The surface of alpha-ribazole phosphatase from Hymenobacter poses a mixed chemical problem: aromatic and oily side chains lie beside charged ones, so a binder must cover the former without leaving the latter buried and unpaired. The binder here is a nanobody, numbered sequentially along its chain. All structures and binding effects below are computed, not measured.

Target: MDLYLIRHTRVATPAGICYGRADVPVAATYPEDEAAVRARLTDVLAANPAIYSSPLTRCRRLAEALAPGPIRFDDRLREYDFGHWELQPWDKLPAAELDPWMADYVAVPAPGGESFQDLHTRATTFLTELLTQPDTPEVAVLFSHSALIRALLCHCLGLPLANAFRLDIDYGSISKVRHRHGRFNVVYTNG

Starting nanobody: QVQLQESGGGSVQAGGSLRLSCVASGSRVRYAIMDWYRQAPGKQRELVAGITPQGVTIYGDFVKGRFTISRDNAKNTVYLQMDSLKPEDTAVYYCAAKRPFGDSADAKYWGHGTQVTVSS

Folding the sequences together gives this model.
Amino acid sequence: MDLYLIRHTRVATPAGICYGRADVPVAATYPEDEAAVRARLTDVLAANPAIYSSPLTRCRRLAEALAPGPIRFDDRLREYDFGHWELQPWDKLPAAELDPWMADYVAVPAPGGESFQDLHTRATTFLTELLTQPDTPEVAVLFSHSALIRALLCHCLGLPLANAFRLDIDYGSISKVRHRHGRFNVVYTNG
Amino acid sequence: QVQLQESGGGSVQAGGSLRLSCVASGSRVRYAIMDWYRQAPGKQRELVAGITPQGVTIYGDFVKGRFTISRDNAKNTVYLQMDSLKPEDTAVYYCAAKRPFGDSADAKYWGHGTQVTVSS
């Protein structure tokens, strides 16, 4: 299977605001951002791939605009749940909560939210189901988010989750993974 | 609003030293990935040095041990010590910040830049 990981386009949320699971709107630049992603996916979309998406608006709008066929929405493709930090300014979050989380956000959950390990578990459960389903597609496209895509790439590379942010994954970026005979190759990231 | 202000640029003879400072507001350097970039006229902006919240440092290959990135969390400030300067180091130097996690973390904030000029 050739798997393409698409990060959604820019969002309208003010700079410095924490969001993950919150359903924030796309930026005013969305038409230009969509066109740029479409131009880079033209050959992939022409192959009539299986399409999967996070249900959050910033992914759903892009998937609906680009998909040549039906879209399978899956809650497991959502971004990290920051819990009580959602829609709060990052610079005003209490140090008493931030310090333990920054020391080990792989294991320590955001207050009322999830840990990065929790996100990795739901992401890899989705990936396993995708790869083992009847009539496994030859080409799939996933519309998802920064942390979710990084977690999948860490899984494919055997990279510890603590190192996930060594991977650059920009707005509207494309990463390609190939899975054959139980092995992953990361063909490119942040294309 | 995140704001980054560079200082410490100027003119120096080849072999000289400069120390750049970047003072942040609206963002805590303790919780950010902090980078120094440079851009010479007609060239692309390139990474000079970076430091993570955990204190892990990286350097561009051209640095070859001549520069040192550091930070002072109490002053909310990141430094670039530049030693053994060469004419090729002449550029505008930019401070940049981003958070290491989540969708809201990928916005990179840029300072205004400070000019470094190295004379032969």
């Amino acid at each position: 299977m050739d798997l393409y990981l698409i990060r959604h386009t820019r969002v309208a949320t003010p700079a410095g605001i924490c969001y993950g699971r919150a359903d924030v709107p796309v930026a005013a630049t969305y038409p230009e951002d969509e066109a740029a992603v479409r131009a880079r996916l033209t050959d992939v979309l022409a192959a009539n791939p299986a399409i999967y998406s996070s249900p959050l608006t910033r992914c759903r709008r892009l998937a609906e605009a680009l998909a040549p066929g039906p879209i399978r929405f899956d809650d497991r493709l959502r971004e990290y749940d920051f819990g009580h930090w959602e829609l709060q300014p990052w610079d005003k979050l209490p140090a008493a909560e931030l310090d333990p989380w920054m020391a080990d956000y792989v294991a320590v959950p955001a207050p009322g939210g999830e840990s990065f390990q929790d996100l990795h578990t739901r992401a890899t459960t989705f990936l396993t189901e995708l790869l083992t389903q009847p009539d496994t597609p030859e080409v799939a496209v996933l519309f998802s988010h920064s942390a979710l895509i990084r977690a999948l790439l860490c899984h494919c590379l055997g990279l510890p989750l603590a190192n996930a942010f060594r991977l650059d994954i920009d707005y509207g970026s494309i990463s390609k993974v190939r899975h054959r005979h139980g092995r992953f190759n990361v063909v490119y990231t942040n294309g | 609003q995140v704001q980054l202000q560079e200082s410490g640029g100027g003119s120096v003879q080849a072999g000289g030293s400069l120390r750049l400072s970047c003072v942040a507001s609206g963002s805590r350097v303790r919780y950010a990935i902090m980078d120094w970039y440079r851009q010479a006229p007609g060239k692309q902006r390139e990474l000079v040095a970076g430091i993570t919240p955990q204190g892990v440092t990286i350097y561009g290959d051209f640095v070859k041990g001549r520069f040192t990135i550091s930070r002072d969390n109490a002053k909310n400030t990141v430094y670039l010590q530049m030693d053994s300067l060469k004419p090729e180091d002449t550029a505008v130097y930019y401070c940049a910040a981003k958070r290491p996690f989540g969708d809201s973390a990928d916005a990179k904030y840029w300072g205004h830049g400070t000019q470094v000029t190295v004379s032969s």

The nanobody begins as the working design, with CDR3 holding Phe101 among target aromatics and Asp103 against the target's Arg7. Mutations always refer to the binder.

Trial 1. CDR3's Tyr109 grazes the target's Ala15 and Gly16. Would Tyr109Leu be expected to raise or lower binding?

Prediction: Neither; binding likely stays unchanged. Leucine makes no lasting contact, suggesting that the ring contributes little. Tyrosine stays.

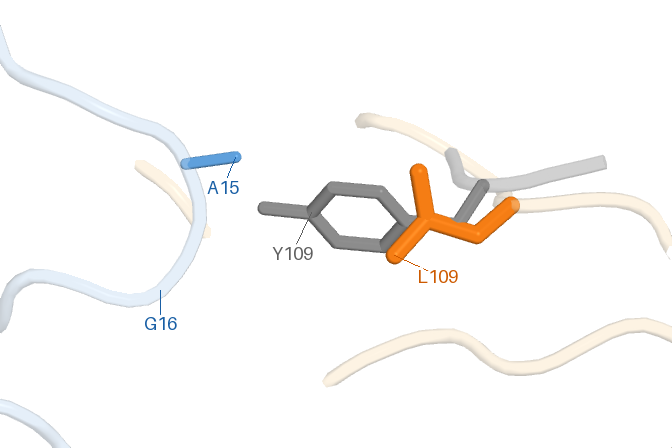
Tyr109Leu beside target Ala15 and Gly16, with the old side chain gray, the new one orange and target residues blue. Only one of the repeated predictions is pictured each time, with dashes for its possible hydrogen bonds; the text goes by what most predictions agree on, which may be fewer bonds.

Trial 2. CDR2's Pro53 rests against the target's Met102. Does Pro53Asn improve recognition?

Prediction: No, recognition worsens, so proline stays. Asparagine still reaches the methionine, but its polar amide may suit that oily neighbor poorly.

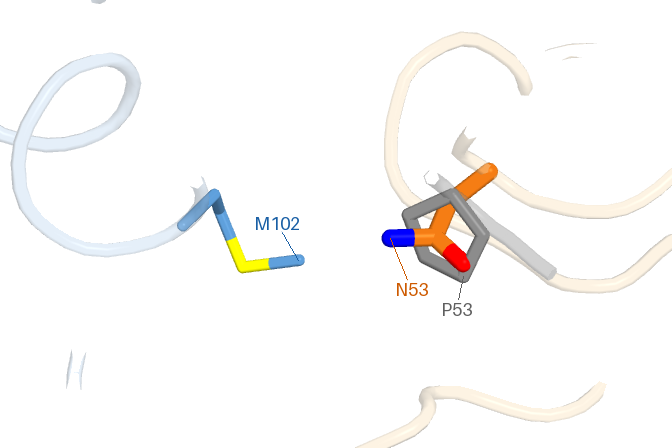
Pro53Asn beside target Met102.

Trial 3. CDR2's Gln54 brushes the target's Met102. Would Gln54Lys help or hurt?

Prediction: Neither, really. Lysine touches the target's Ala103 and hydrogen-bonds to its backbone, while binder Lys98 loses its salt bridge to target Asp168. Gain and loss may cancel, and glutamine stays.

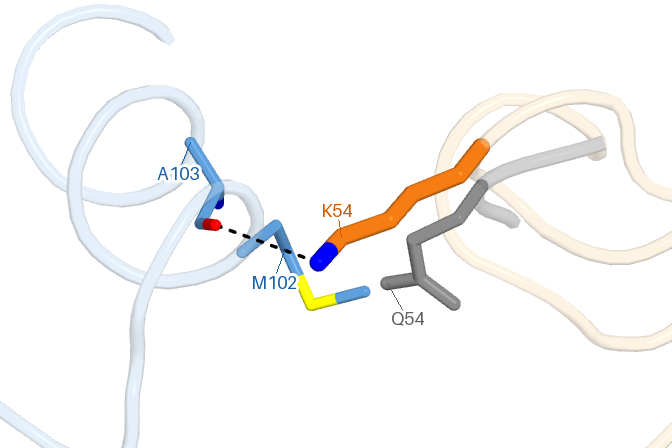
Gln54Lys with target Met102 and Ala103.

Trial 4. In CDR1, Gly26 skims target Asp91, and Tyr31 contacts Leu98, Asp99 and Met102. In CDR3, Pro100 grazes target Met102 and Phe165, while Asp103 pairs with Arg7 and Arg58. Would Gly26Asn + Tyr31Glu + Pro100Arg + Asp103Arg make the binder better?

Prediction: Probably not; it looks far worse and is dropped. No reliable binding arrangement emerges. Plausibly, Arg103 repels the target's arginines and Glu31 repels its Asp99, but neither effect is isolated.

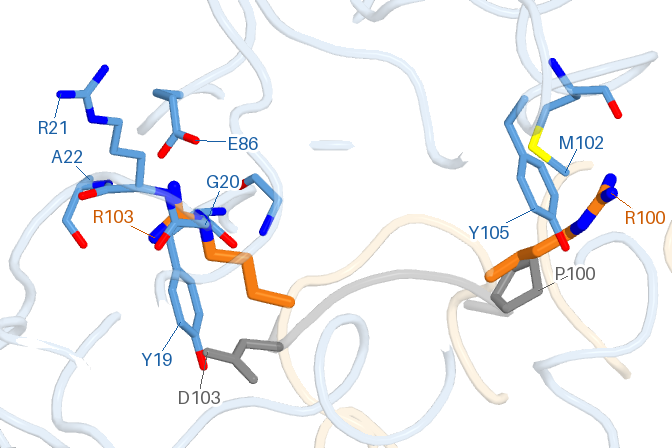
Asp103Arg and Pro100Arg, laid onto the earlier design's pose, with target residues including Tyr19, Tyr80, Met102 and Tyr105.

Trial 5. Binder Tyr31 hydrogen-bonds to target Asp99, Pro53 meets Met102, and CDR3's Arg99 lies against Trp90. How does Tyr31Phe + Pro53Ser + Arg99Leu stack up against the working design?

Prediction: Roughly level, so it is not adopted. Phe31 touches target Asp99 and Met102 without the hydrogen bond, while Ser53 and Leu99 touch little. The binder shifts, and its Ser27 replaces Arg28 in bonding to the target around Trp90, perhaps compensating.

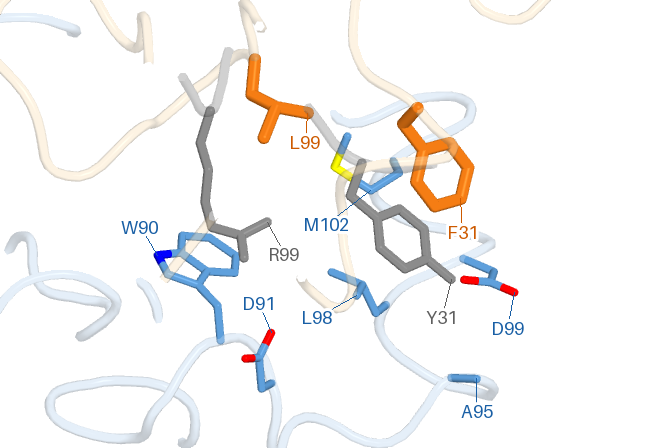
Tyr31Phe and Arg99Leu with target residues including Trp90, Asp99 and Met102.

Trial 6. CDR1's Arg30 forms a salt bridge with target Asp99, while binder Arg99 meets Trp90 and Tyr109 skims Gly16. After Arg30Glu + Arg99Lys + Tyr109Val, how well does the nanobody bind?

Prediction: Probably far less well, and the set is discarded. The complex cannot be modelled with confidence. Turning an attraction to the target's Asp99 into a repulsion is one possible cause.

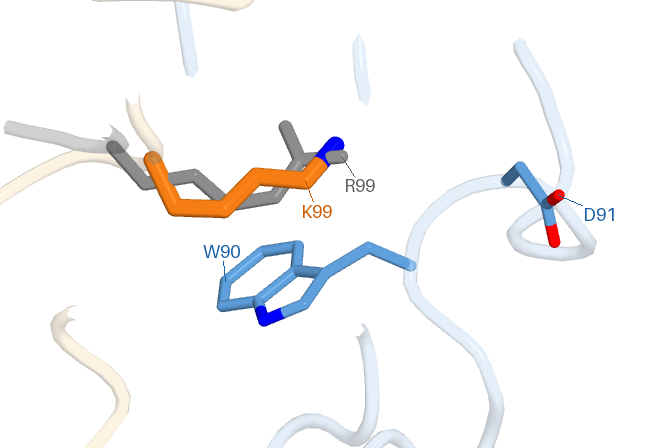
Arg99Lys near target Trp90 and Asp91.

Trial 7. Binder Arg30 and Arg99 still meet target Asp99 and Trp90, and CDR3's Gly102 lightly touches Phe82, Ser146 and Phe165. Would Arg30Tyr + Arg99Pro + Gly102Pro raise or lower binding?

Prediction: Lower it sharply, most likely, so the working design stands. The binder finds no dependable placement. Proline restricts the backbone, and adding it on both sides of Phe101 may distort CDR3.

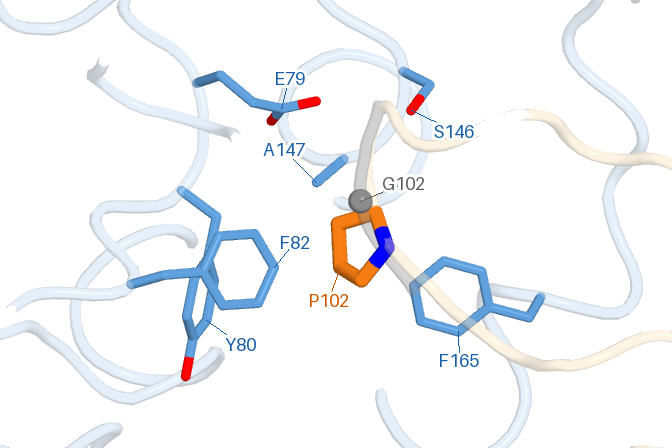
Gly102Pro with target residues including Phe82, Ser146 and Phe165.

Trial 8. Binder Pro53 contacts target Met102, and Gly102 touches little. Asp103 bonds to target Arg7, Arg58, His8 and His145 but sits near the like-charged Glu79. Does Pro53Ala + Gly102Arg + Asp103Glu improve recognition?

Prediction: Yes, recognition improves, and this becomes the working design. In a shifted pose, Ala53 only grazes target Met102, while Arg102 lies against Trp90. Glu103 keeps the Arg7 salt bridge and a hydrogen bond to Tyr171, leaving the other partners and Glu79 behind. Covering tryptophan and easing repulsion could both help, though no single mutation can take the credit.

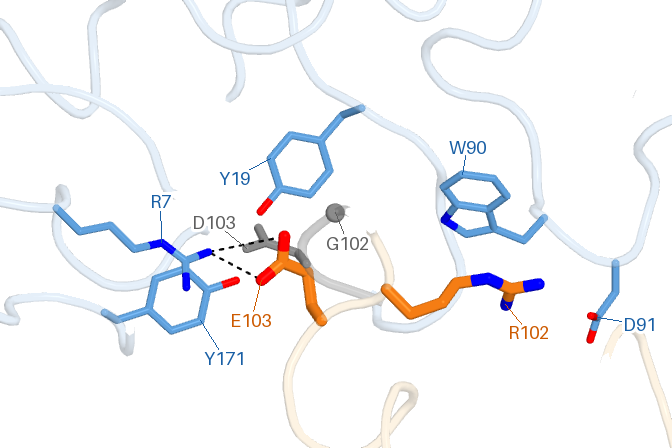
Asp103Glu and Gly102Arg, with the old binder laid onto the new pose, near target residues including Arg7, Trp90 and Tyr171.

Trial 9. CDR1's Arg28 hydrogen-bonds to the target backbone at Asp91 and Leu93 and touches Leu98. Binder Tyr31 covers target Asp99, Met102 and Ala103, and Pro100 meets Tyr105 and Phe165. Would Arg28Lys + Tyr31Leu + Pro100Ile help or hurt?

Prediction: Hurt, so none is kept. Ile100 adds contact with target Trp101 and Met102, but Lys28 loses the Asp91 bond and Leu98 contact, and Leu31 nearly disengages. A looser CDR1, or the loss of proline's rigidity, may outweigh the extra packing.

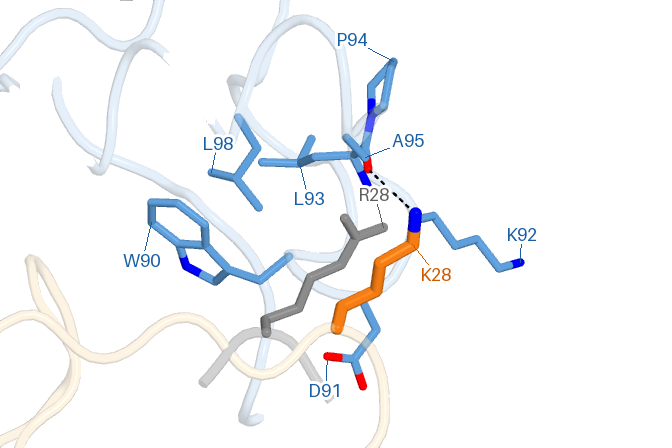
Arg28Lys with target residues including Asp91, Leu93 and Leu98.

Trial 10. Binder Tyr31 and Ala53 flank target Met102, Arg102 covers Trp90, and Glu103 pairs with Arg7. How does Tyr31Arg + Ala53Ile + Arg102Ser + Glu103Phe compare with the working design?

Prediction: Far behind it, and it is set aside. Arg31 touches target Met102, Ile53 reaches Ala103, and Ser102 lets go of Trp90. Phe103 nestles among target Tyr19, Phe82 and Phe165 but cannot form the salt bridge. The added packing apparently fails to repay the losses.

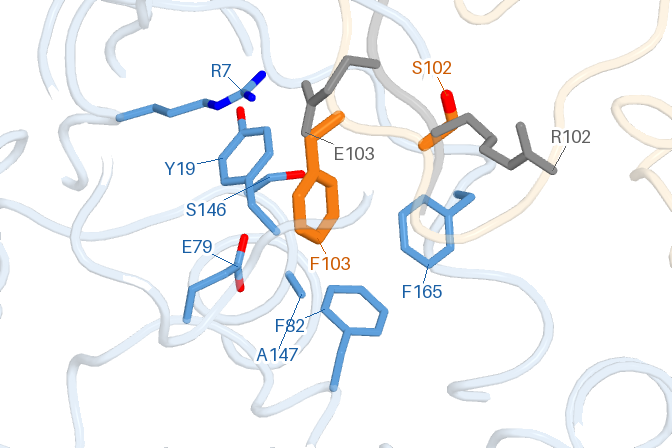
Glu103Phe and Arg102Ser with target residues including Arg7, Tyr19, Phe82 and Phe165.

Trial 11. Binder Arg28 bonds to the target backbone, Arg30 now only grazes Met102, Tyr31 covers it, and Asp35 pairs with Arg166. Would Arg28Glu + Arg30Val + Tyr31Gly + Asp35Asn, all in CDR1, make the binder better?

Prediction: Probably not; it looks much worse and goes no further. Glu28 retains only target Leu98, Val30 and Gly31 touch little or nothing, and neutral Asn35 abandons Arg166. These combined losses probably loosen the loop's hold.

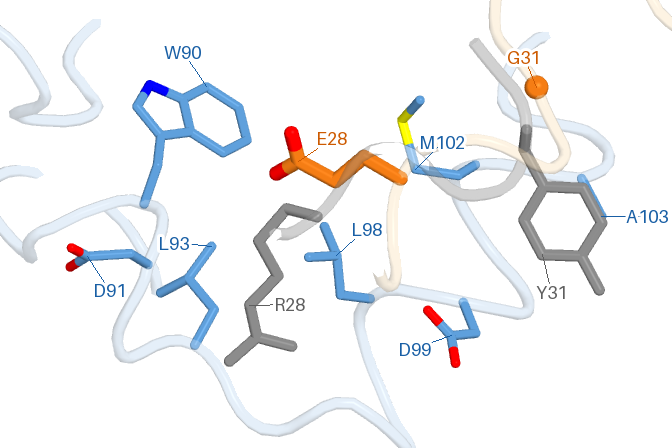
Arg28Glu and Tyr31Gly with target residues including Asp91, Leu93, Leu98 and Met102.

Trial 12. Binder Tyr31 covers target Met102, and CDR2's Val56 skims Ala162. Binder Phe101 sits among target Tyr80, Phe82, Trp101, Tyr105 and Phe165, with Arg102 against Trp90. After Tyr31Ile + Val56Tyr + Phe101Trp + Arg102Ile, how well does the nanobody bind?

Prediction: Probably less well, so nothing carries forward. Ile31 loses contact, but Tyr56 meets target Ala162, Ile102 keeps Trp90, and the new tryptophan retains its aromatic neighbors. Its bulk may displace binder Pro100, which leaves target Tyr105, though the contacts offer no clear explanation.

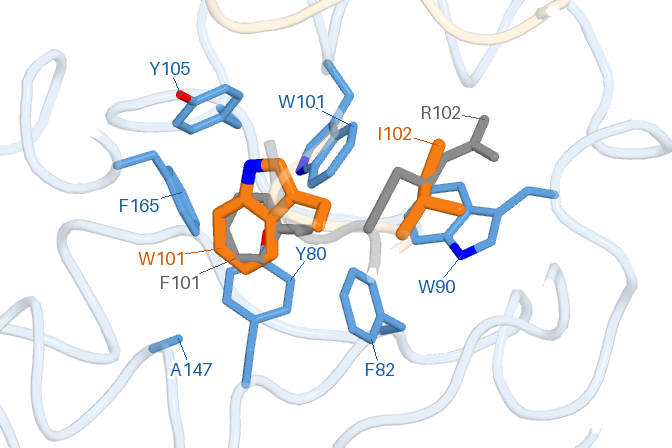
Phe101Trp and Arg102Ile with target residues including Tyr80, Phe82, Trp90 and Phe165.

Trial 13. Binder Tyr31 covers target Met102, and CDR1's Ile33 touches Phe165. CDR2's Thr52 skims target Ala162, Asn163 and Arg166, and CDR3's Ser104 brushes Tyr171. Would Tyr31Phe + Ile33Leu + Thr52Ala + Ser104Asp raise or lower binding?

Prediction: Raise it, most likely, giving a new working design. Leu33 reaches both Phe165 and Arg166 on the target, Ala52 settles against Ala162, and neighboring binder Ala32 gains Tyr105. Phe31 and Asp104 touch little. A closer nonpolar fit is a plausible reason, but the mutations are not separated.

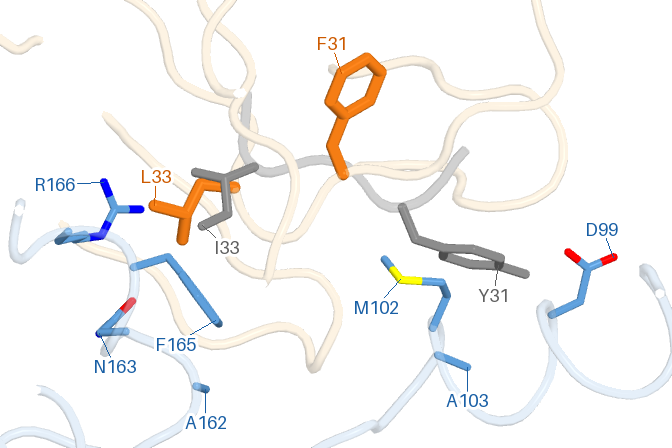
Ile33Leu and Tyr31Phe with target residues including Met102, Phe165 and Arg166.

Trial 14. Binder Arg30 now pairs with target Asp99 and lies against Met102. Does Arg30Gly improve recognition?

Prediction: Yes, recognition improves, and glycine joins the working design. It gives up the salt bridge, yet binder Val29 gains target Trp90 and Met102, and Arg28 regains Asp91. Glycine's flexibility may let CDR1 settle closer, a freedom that glutamate, tyrosine and valine would not supply.

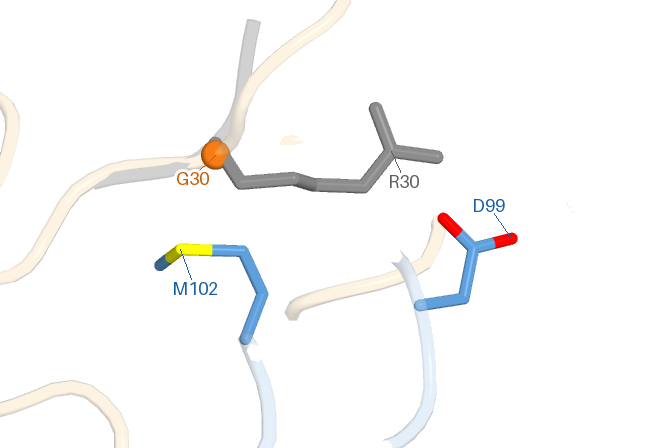
Arg30Gly near target Asp99 and Met102.

Trial 15. Binder Ala52 sits against target Ala162. Would Ala52Tyr help or hurt?

Prediction: Hurt, by a wide margin, so alanine stays. Tyrosine reaches target Asn163 and hydrogen-bonds to Arg166, but binder Ala32, Gln54 and Val56 lose contact with target Tyr105, Asp104 and Ala162, respectively. The ring probably props the surfaces apart.

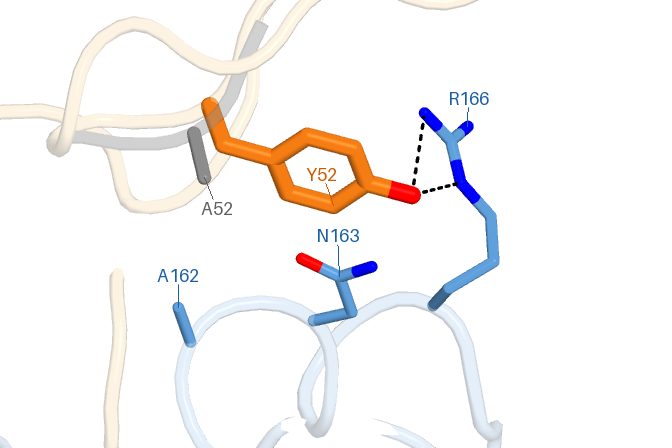
Ala52Tyr with target Ala162, Asn163 and Arg166.

The best design overall comes from trial 14 and carries Arg30Gly + Tyr31Phe + Ile33Leu + Thr52Ala + Pro53Ala + Gly102Arg + Asp103Glu + Ser104Asp. Its interface is confidently modelled, and it is predicted to bind far better than the start.

Final nanobody: QVQLQESGGGSVQAGGSLRLSCVASGSRVGFALMDWYRQAPGKQRELVAGIAAQGVTIYGDFVKGRFTISRDNAKNTVYLQMDSLKPEDTAVYYCAAKRPFREDADAKYWGHGTQVTVSS

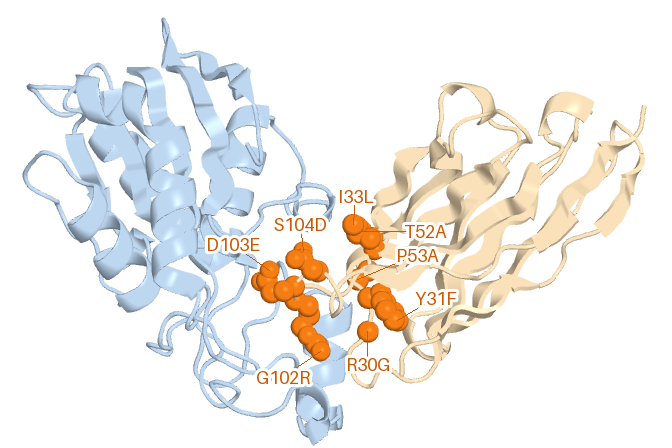
The whole final complex, target pale blue and binder pale orange, with side chains that differ from the start as orange spheres.

The predictions favor a nonpolar core, with binder Pro100 and Phe101 among the target's aromatics, Ala32 and Leu33 against Phe165, and Val29 and Arg102 covering Trp90. Around it they favor complementary charges: binder Glu103 with target Arg7, Asp35 with Arg166, and Lys98 with Asp168. Binder Arg28 is also retained beside target Asp91. Most of these preferences rest on grouped mutations or persistent contacts.

Single mutations give the firmest guidance: glycine over arginine at binder position 30, a small side chain at 52, and no asparagine at 53. The predictions also discourage reversing or removing the paired charges and adding prolines to CDR3. Above all, they disfavor bulk that wins a contact of its own while costing its neighbors theirs.